Mutating a nanobody against NosL

The starting design was a 122-residue nanobody (VHH) modelled against the nitrous oxide reductase accessory protein NosL from Bacteroidota. Every structure and binding outcome described here came from computation, and none from experiment.

Target sequence, possibly a single domain of the protein: MDTQHAAEAVTDKGKAYVFDAIECMIQFKAGHADKDFALLLINDYAEAGTLKDATQATYLISSQVPSPMGAFLSGFSNPQDAEKMRAAKGGDLYSWAEIEKKISTTK

Starting nanobody: QVQLQESGGGLVQPGGSLRLSCSASGSIDSNYAMGWYRQALGKQRELVANIFNVDFTVYIDSVKGRFTISRDNAKNMVYLQMNSLKPEDTAVYFCNARDISAGRGEERPDYWGQGTQVTVSS

Backbone model:
Amino acid sequence: MDTQHAAEAVTDKGKAYVFDAIECMIQFKAGHADKDFALLLINDYAEAGTLKDATQATYLISSQVPSPMGAFLSGFSNPQDAEKMRAAKGGDLYSWAEIEKKISTTK
Amino acid sequence: QVQLQESGGGLVQPGGSLRLSCSASGSIDSNYAMGWYRQALGKQRELVANIFNVDFTVYIDSVKGRFTISRDNAKNMVYLQMNSLKPEDTAVYFCNARDISAGRGEERPDYWGQGTQVTVSS
């Protein structure tokens, strides 16, 4: 199990959905406009096993940091950790708003 | 049920171009990520490119700047434009569809095409 990329979404009614990757959670949210989500949570790549607020995280897409669904996407609750990884592995950083828009576009 | 069929492979000189096509014989909705993988003789299949939507594509380092993945959901087509081809690009290329919208344990199965041969030789 790849805990570094796992994510969770919890609805306003308290139902939890678990995902193997961040992009899966984002795409799930986009496809369920009928649901209101109280919590969107990711594992911090640098400190796996602790769920953090996805909306406050910094995201890295890097071909040198694989992910289970092949998007090369990782999340970091500490922006300095994200920048260290980008400097070491290359790639680009995104805010939550940027990564949600990038992934949830269904054209 | 989705069935995928690749076409557009062939023999090309180094520096040349090819465009691979992948047609689906079923509906591919936006919840499927589409990808191209390749398998060279004696090697394991490797990812080449994934497209999650028209604005979200990823590539392995060895093809960045040379290959472009695209999709046309209205036509049920996925494409791989391959420019500046090199001998190391020689492989069988496979189209793939993967469900990315389901929670853990509820994913629909992956689908694979049968492959199309690309040979780059002088």
């Amino acid at each position: 199990m790849d805990t570094q990329h796992a994510a969770e979404a919890v609805t306003d009614k308290g139902k939890a959905y678990v995902f193997d990757a961040i992009e899966c959670m984002i795409q799930f949210k986009a496809g369920h406009a009928d649901k209101d989500f109280a919590l969107l949570l990711i594992n911090d790549y640098a400190e796996a096993g602790t769920l953090k607020d996805a909306t406050q995280a910094t995201y890295l897409i890097s071909s040198q940091v694989p992910s289970p669904m092949g998007a090369f996407l990782s999340g970091f609750s500490n922006p300095q950790d994200a920048e260290k990884m980008r400097a070491a592995k290359g790639g680009d950083l995104y805010s939550w708003a940027e990564i949600e828009k990038k992934i949830s576009t269904t054209k | 049920q989705v069935q995928l069929q690749e076409s557009g492979g062939g023999l090309v000189q180094p520096g040349g171009s090819l465009r691979l096509s992948c047609s689906a014989s079923g509906s591919i909705d936006s919840n499927y990520a589409m990808g191209w993988y390749r398998q060279a003789l004696g090697k394991q299949r490797e990812l080449v490119a994934n497209i999650f939507n028209v604005d979200f594509t990823v590539y392995i380092d060895s093809v960045k700047g040379r290959f472009t993945i695209s999709r046309d959901n209205a036509k049920n087509m996925v494409y791989l434009q391959m420019n500046s081809l090199k001998p190391e690009d020689t492989a069988v290329y496979f189209c793939n569809a993967r469900d990315i919208s389901a929670g853990r344990g509820e994913e629909r199965p992956d689908y694979w095409g049968q492959g199309t041969q690309v040979t780059v030789s002088s």

Numbering runs sequentially along each chain and follows no antibody scheme. In the starting pose, binder L47, F52, F56 and V58 lay over the target's G70, A71 and F72 loop, with F56 also reaching target I61, K102 and I103. In CDR1, S30 and N31 hydrogen-bonded to Q27 on a target helix. CDR3 put R98 against target M69, I100 against Q27, and R104 alongside V18 and D20. Framework D61 and K64 added hydrogen bonds to the target loop carrying S63 and Q64.

All mutations below were in the binder, and "the parent" means the best design at that point.

1. The R104I variant was predicted to bind far worse than the starting design. In CDR3, R104 had paired its backbone with the target strand at V18, rested against that residue and formed a salt bridge with target D20. Isoleucine cannot supply that charge, which may have mattered, but there was no reliable pose to inspect.

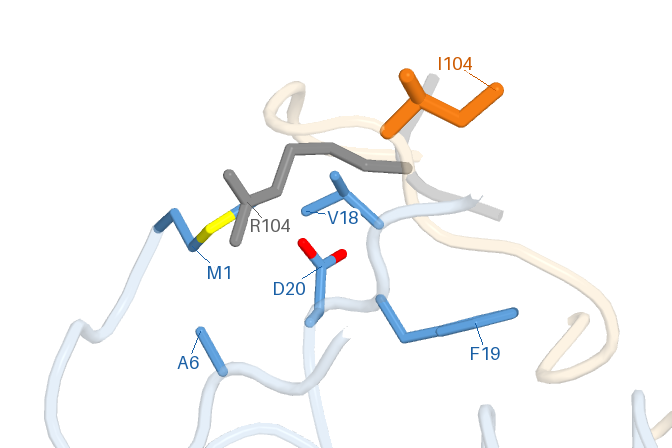
R104I near target M1, A6, V18, F19 and D20, with the old side chain gray, the new one orange and target residues blue. Only one of the repeated predictions is pictured each time, with dashes for its possible hydrogen bonds; the description keeps to bonds found in a majority of the models.

2. I100G, set against the parent, came out far weaker in predicted binding. The CDR3 isoleucine had leaned on target Q27, and the glycine variant could not be placed with confidence. Glycine removes the side chain and frees the backbone, so both packing and loop shape may have suffered.

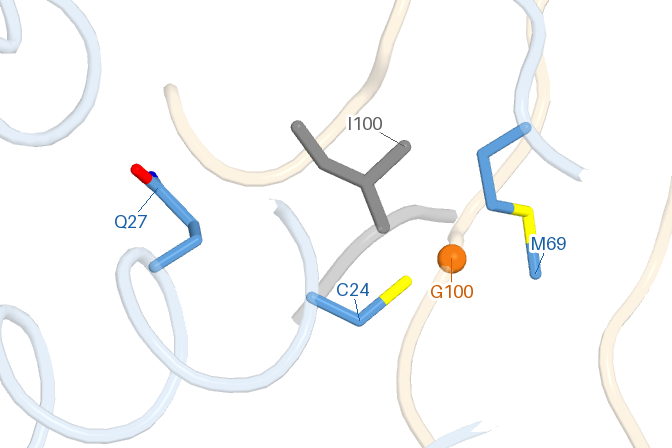
I100G laid onto the earlier design's pose, with target C24, Q27 and M69.

3. The binder with V54E was predicted to outbind the parent and replaced it. In CDR2, V54 had touched target K107, whereas E54 held no steady target contact. Elsewhere, binder R98 gained a hydrogen bond to the backbone of target P68. An acid near a lysine is chemically reasonable, but this model showed no direct pairing to explain the gain.

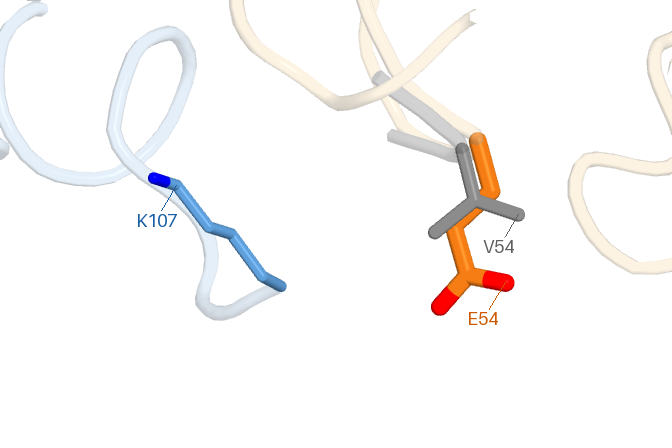
V54E shown with target K107.

4. With R104I, now on the V54E parent, predicted binding suffered. I104 kept the backbone hydrogen bond to target V18 and contacted M1, V18, F19 and D20, but lost the salt bridge. Binder R108 bridged to D20 instead, binder E107 no longer sat near that acid, and E54 paired with target K107, while the R98 bond to target P68 disappeared. The new pairings apparently could not replace arginine at 104.

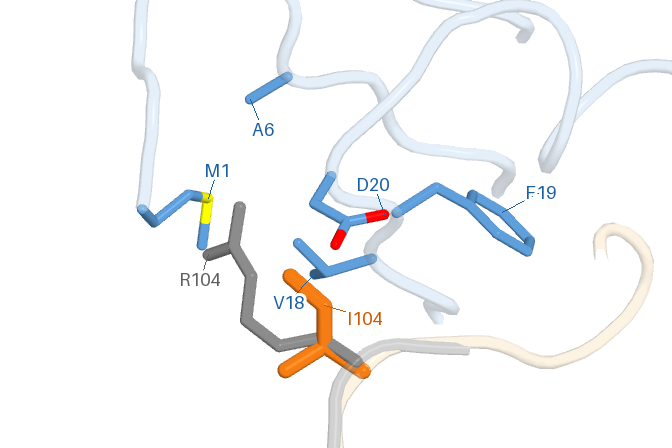
R104I among target M1, A6, V18, F19 and D20.

5. For N53D, predicted affinity declined steeply from the parent. This CDR2 asparagine had hydrogen-bonded to the backbone of target K102 and I103, and the variant gave no dependable pose. Asparagine can donate hydrogen bonds to backbone carbonyls, whereas aspartate would face them with a negative charge, a likely reason for the loss.

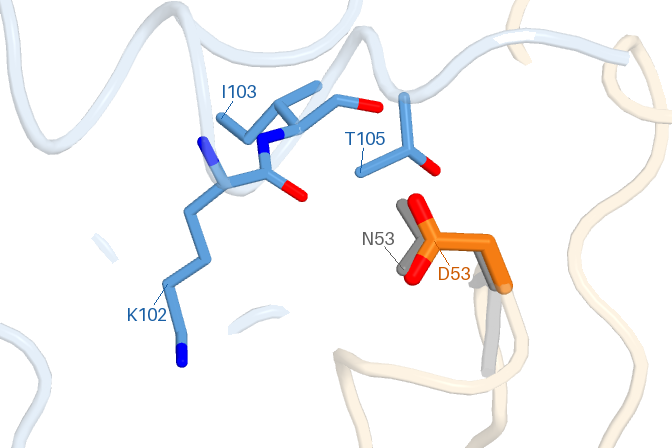
N53D superimposed on the earlier design's pose, with target K102, I103 and T105.

6. F52R sent predicted binding sharply downward. The CDR2 phenylalanine had covered target G70 and A71, and no convincing complex emerged with arginine. Such small residues leave the loop backbone accessible, and a flat, nonpolar ring probably fitted that surface better than a flexible, charged chain.

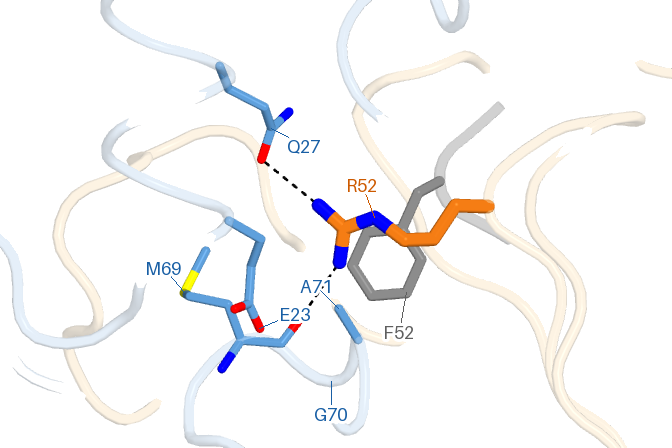
F52R with target E23, Q27, M69, G70 and A71.

7. The I100G variant, this time carrying V54E, was again expected to bind far worse than its parent. The side chain that met target Q27 was gone and the pose was once more uncertain. The improvement in CDR2 evidently did not make up for it.

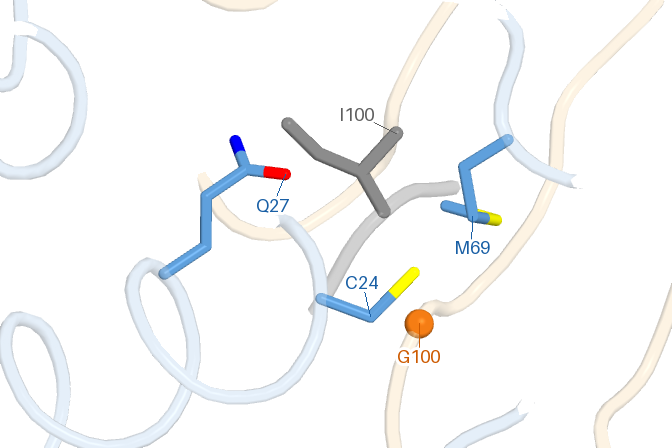
I100G beside target C24, Q27 and M69.

8. I100T versus the parent was also far weaker in the prediction, with no trustworthy pose. Threonine keeps isoleucine's branch at the beta carbon but is shorter and more polar. Branching alone therefore seemed insufficient at the position that had rested on target Q27.

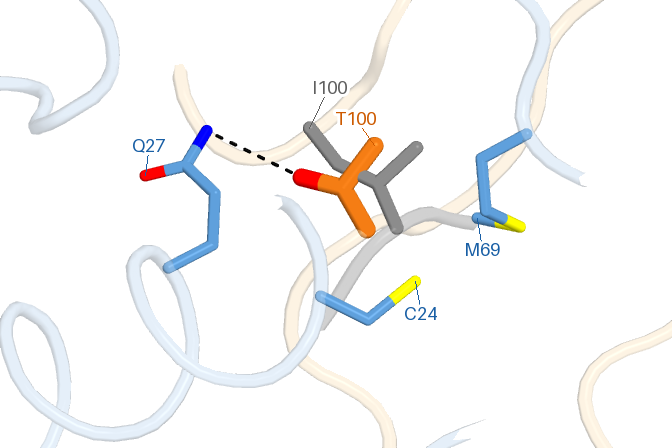
I100T beside target C24, Q27 and M69.

9. The binder with I100L was predicted to underperform the parent by a wide margin, and it too lacked a settled pose. Leucine matches isoleucine in size and hydrophobicity but branches one carbon farther out. Together with glycine and threonine, this suggested that isoleucine's particular shape mattered, either against target Q27 or in supporting CDR3.

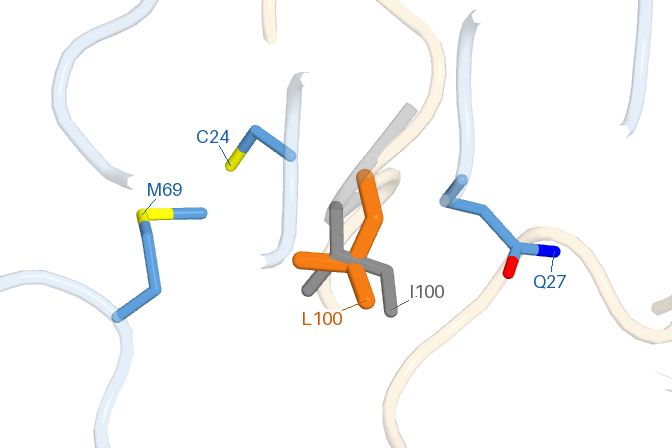
I100L beside target C24, Q27 and M69.

10. With S30Y, predicted binding improved, and the parent became S30Y+V54E. In the previous parent, this CDR1 serine had only grazed target Q27. Y30 hydrogen-bonded to Q27 through its backbone, lay against target T105 and K107, and made a backbone-to-backbone bond with K107. The larger ring plausibly helped CDR1 engage the target's C-terminal tail as well as the helix.

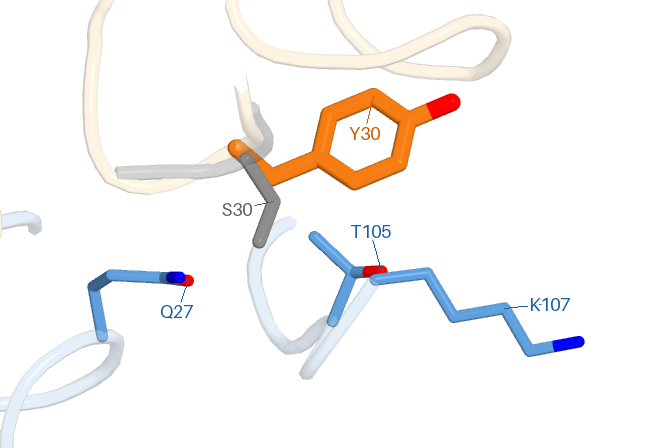
S30Y with target Q27, T105 and K107.

11. For D99T, computed affinity fell far below the parent's. Both the old and new CDR3 residues merely brushed target M69. Elsewhere, binder N31 lost its hydrogen bond to target Q27, while near target D20, binder R108 gained a salt bridge and the like-charge approach of E107 ended. The direct contacts did not explain so large a loss, though D99 may have helped hold the loop's shape.

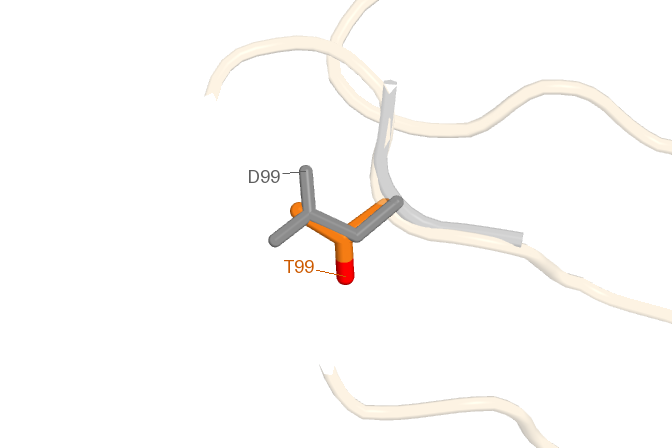
D99T, with no target residue close enough to be drawn.

12. N31V moved predicted binding steeply downward. The CDR1 asparagine had hydrogen-bonded to target Q27, and the valine variant had no reliable placement. The missing bond need not have been the cause, since a nonpolar, beta-branched residue could also have fitted poorly in this polar spot or distorted the loop.

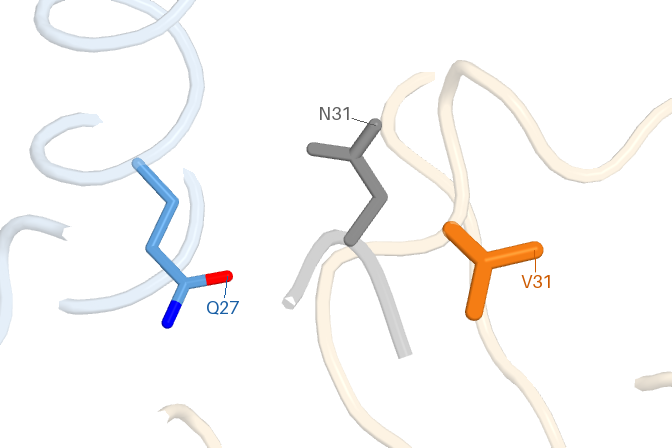
N31V shown with target Q27.

13. The A102V variant was predicted to bind worse than the parent. Both CDR3 residues made only glancing contact with target F19 and C24, so the extra bulk bought no packing. Binder R108 again paired with target D20, and E107 no longer lay near it. Those seemingly helpful shifts left the decline unexplained.

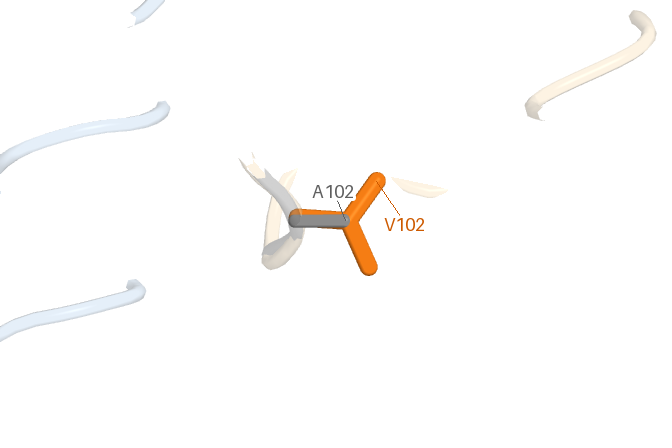
A102V, with no target residue near enough to show.

14. G103A, compared with the parent, gave stronger predicted binding and was carried forward in S30Y+V54E+G103A. The CDR3 glycine had scarcely reached target V18 and F19, whereas alanine settled against Y17 and F19. Its methyl group probably supplied useful nonpolar contact with these two aromatic strand residues, and it may also have steadied the loop next to binder R104.

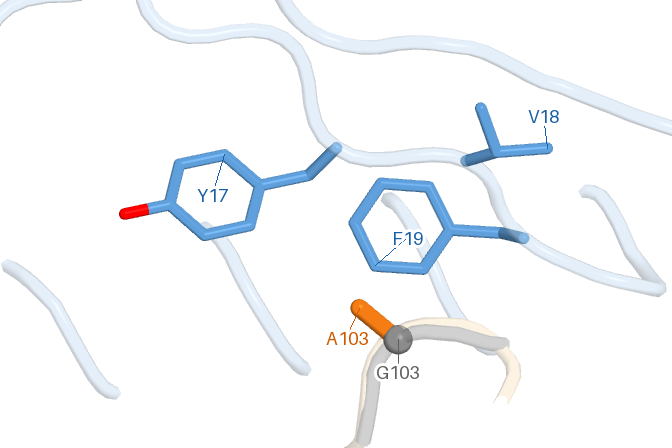
G103A with target Y17, V18 and F19.

15. The binder with A103E fell far short of the new parent in predicted binding. Glutamate still lay against target Y17 and F19, and binder I100 picked up contact with target Q27, so lost contacts were not the explanation. More likely, it was costly to shield a carboxylate from water against aromatic rings.

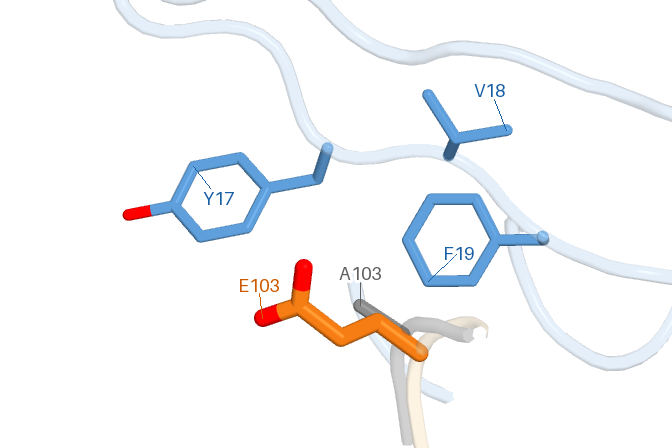
A103E with target Y17, V18 and F19.

16. With N31S, predicted binding was essentially unaffected, and the parent kept N31. Serine only skimmed target Q27, where asparagine had made a hydrogen bond. That bond thus looked dispensable in this parent, which pointed to valine's shape or nonpolar character as the earlier problem.

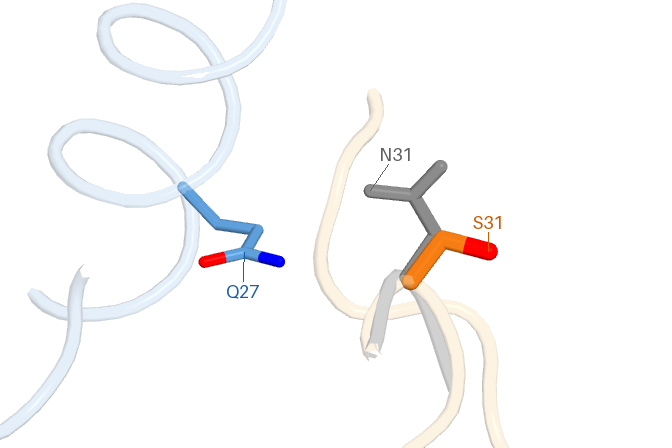
N31S shown with target Q27.

17. For F56G, modelled affinity dropped far below the parent's, and no credible pose remained. The CDR2 ring had touched target I61, A71, K102 and I103, spanning a strand, a loop and a helix. Glycine presumably left that largely hydrophobic junction unfilled.

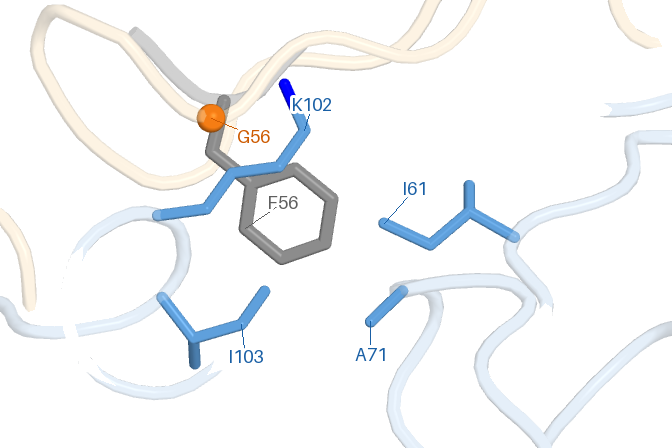
F56G among target I61, A71, K102 and I103.

18. F52Y took predicted binding a long way down. F52 had lain on target G70 and A71. Tyrosine kept the A71 packing and hydrogen-bonded to the backbone of M69, G70 and A71, while binder I100 gained contact with target Q27. The new bonds may not have repaid the cost of fitting the hydroxyl in and stripping its water. As with arginine, adding polarity here appeared unfavorable.

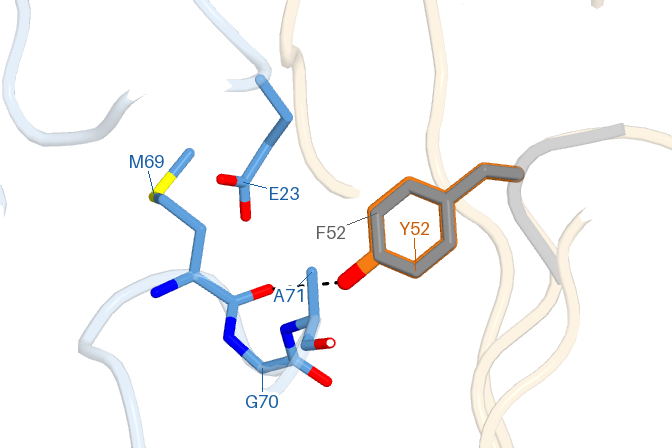
F52Y with target E23, M69, G70 and A71.

19. The Y59M variant was expected to bind about as well as the parent and was not kept. Either side chain at this CDR2 position only lightly touched target S63 and F72, consistent with a peripheral site that contributed little.

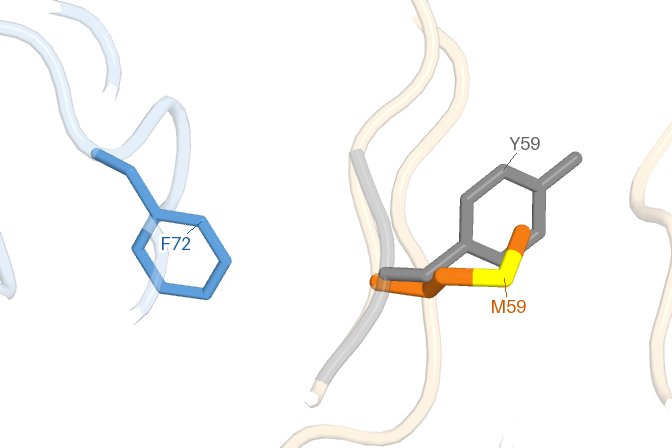
Y59M shown with target F72.

The best design overall was S30Y+V54E+G103A, with a confidently modelled interface and far better predicted binding than the start. In its model, E54 did form a salt bridge with target K107, although that pairing had been absent when the mutation first appeared.

Final nanobody: QVQLQESGGGLVQPGGSLRLSCSASGSIDYNYAMGWYRQALGKQRELVANIFNEDFTVYIDSVKGRFTISRDNAKNMVYLQMNSLKPEDTAVYFCNARDISAARGEERPDYWGQGTQVTVSS

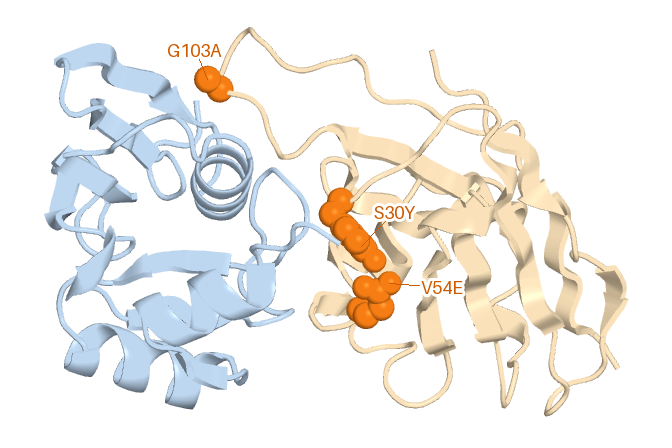
The whole final complex, with the target pale blue, the binder pale orange and side chains that differ from the start as orange spheres.

For a binder to this face of NosL, the predictions favored a nonpolar aromatic core in CDR2: F52 over target G70 and A71, and F56 among target I61, A71, K102 and I103. Beside it, they favored the neutral amide of N53 for the backbone of target K102 and I103. Binder L47 and V58 covered target F72 but were never varied. In CDR3, the preferred residues were isoleucine at 100, arginine at 104 facing target D20, and the original D99 and A102, even though those two hardly met the target.

The predicted gains came from tyrosine at binder position 30 against the target's tail, glutamate at 54 near target K107, and a small nonpolar alanine at 103 against target Y17 and F19. Binder position 31 accepted either small polar residue, asparagine or serine, and 59 tolerated methionine. The predictions argued against polar additions at 52, acids at 53 or 103, valine at 31 or 102, and removing the ring at 56 or the charge at 104. They also discouraged trusting a swap because it looked conservative or added hydrogen bonds, since I100L and F52Y both brought large predicted losses.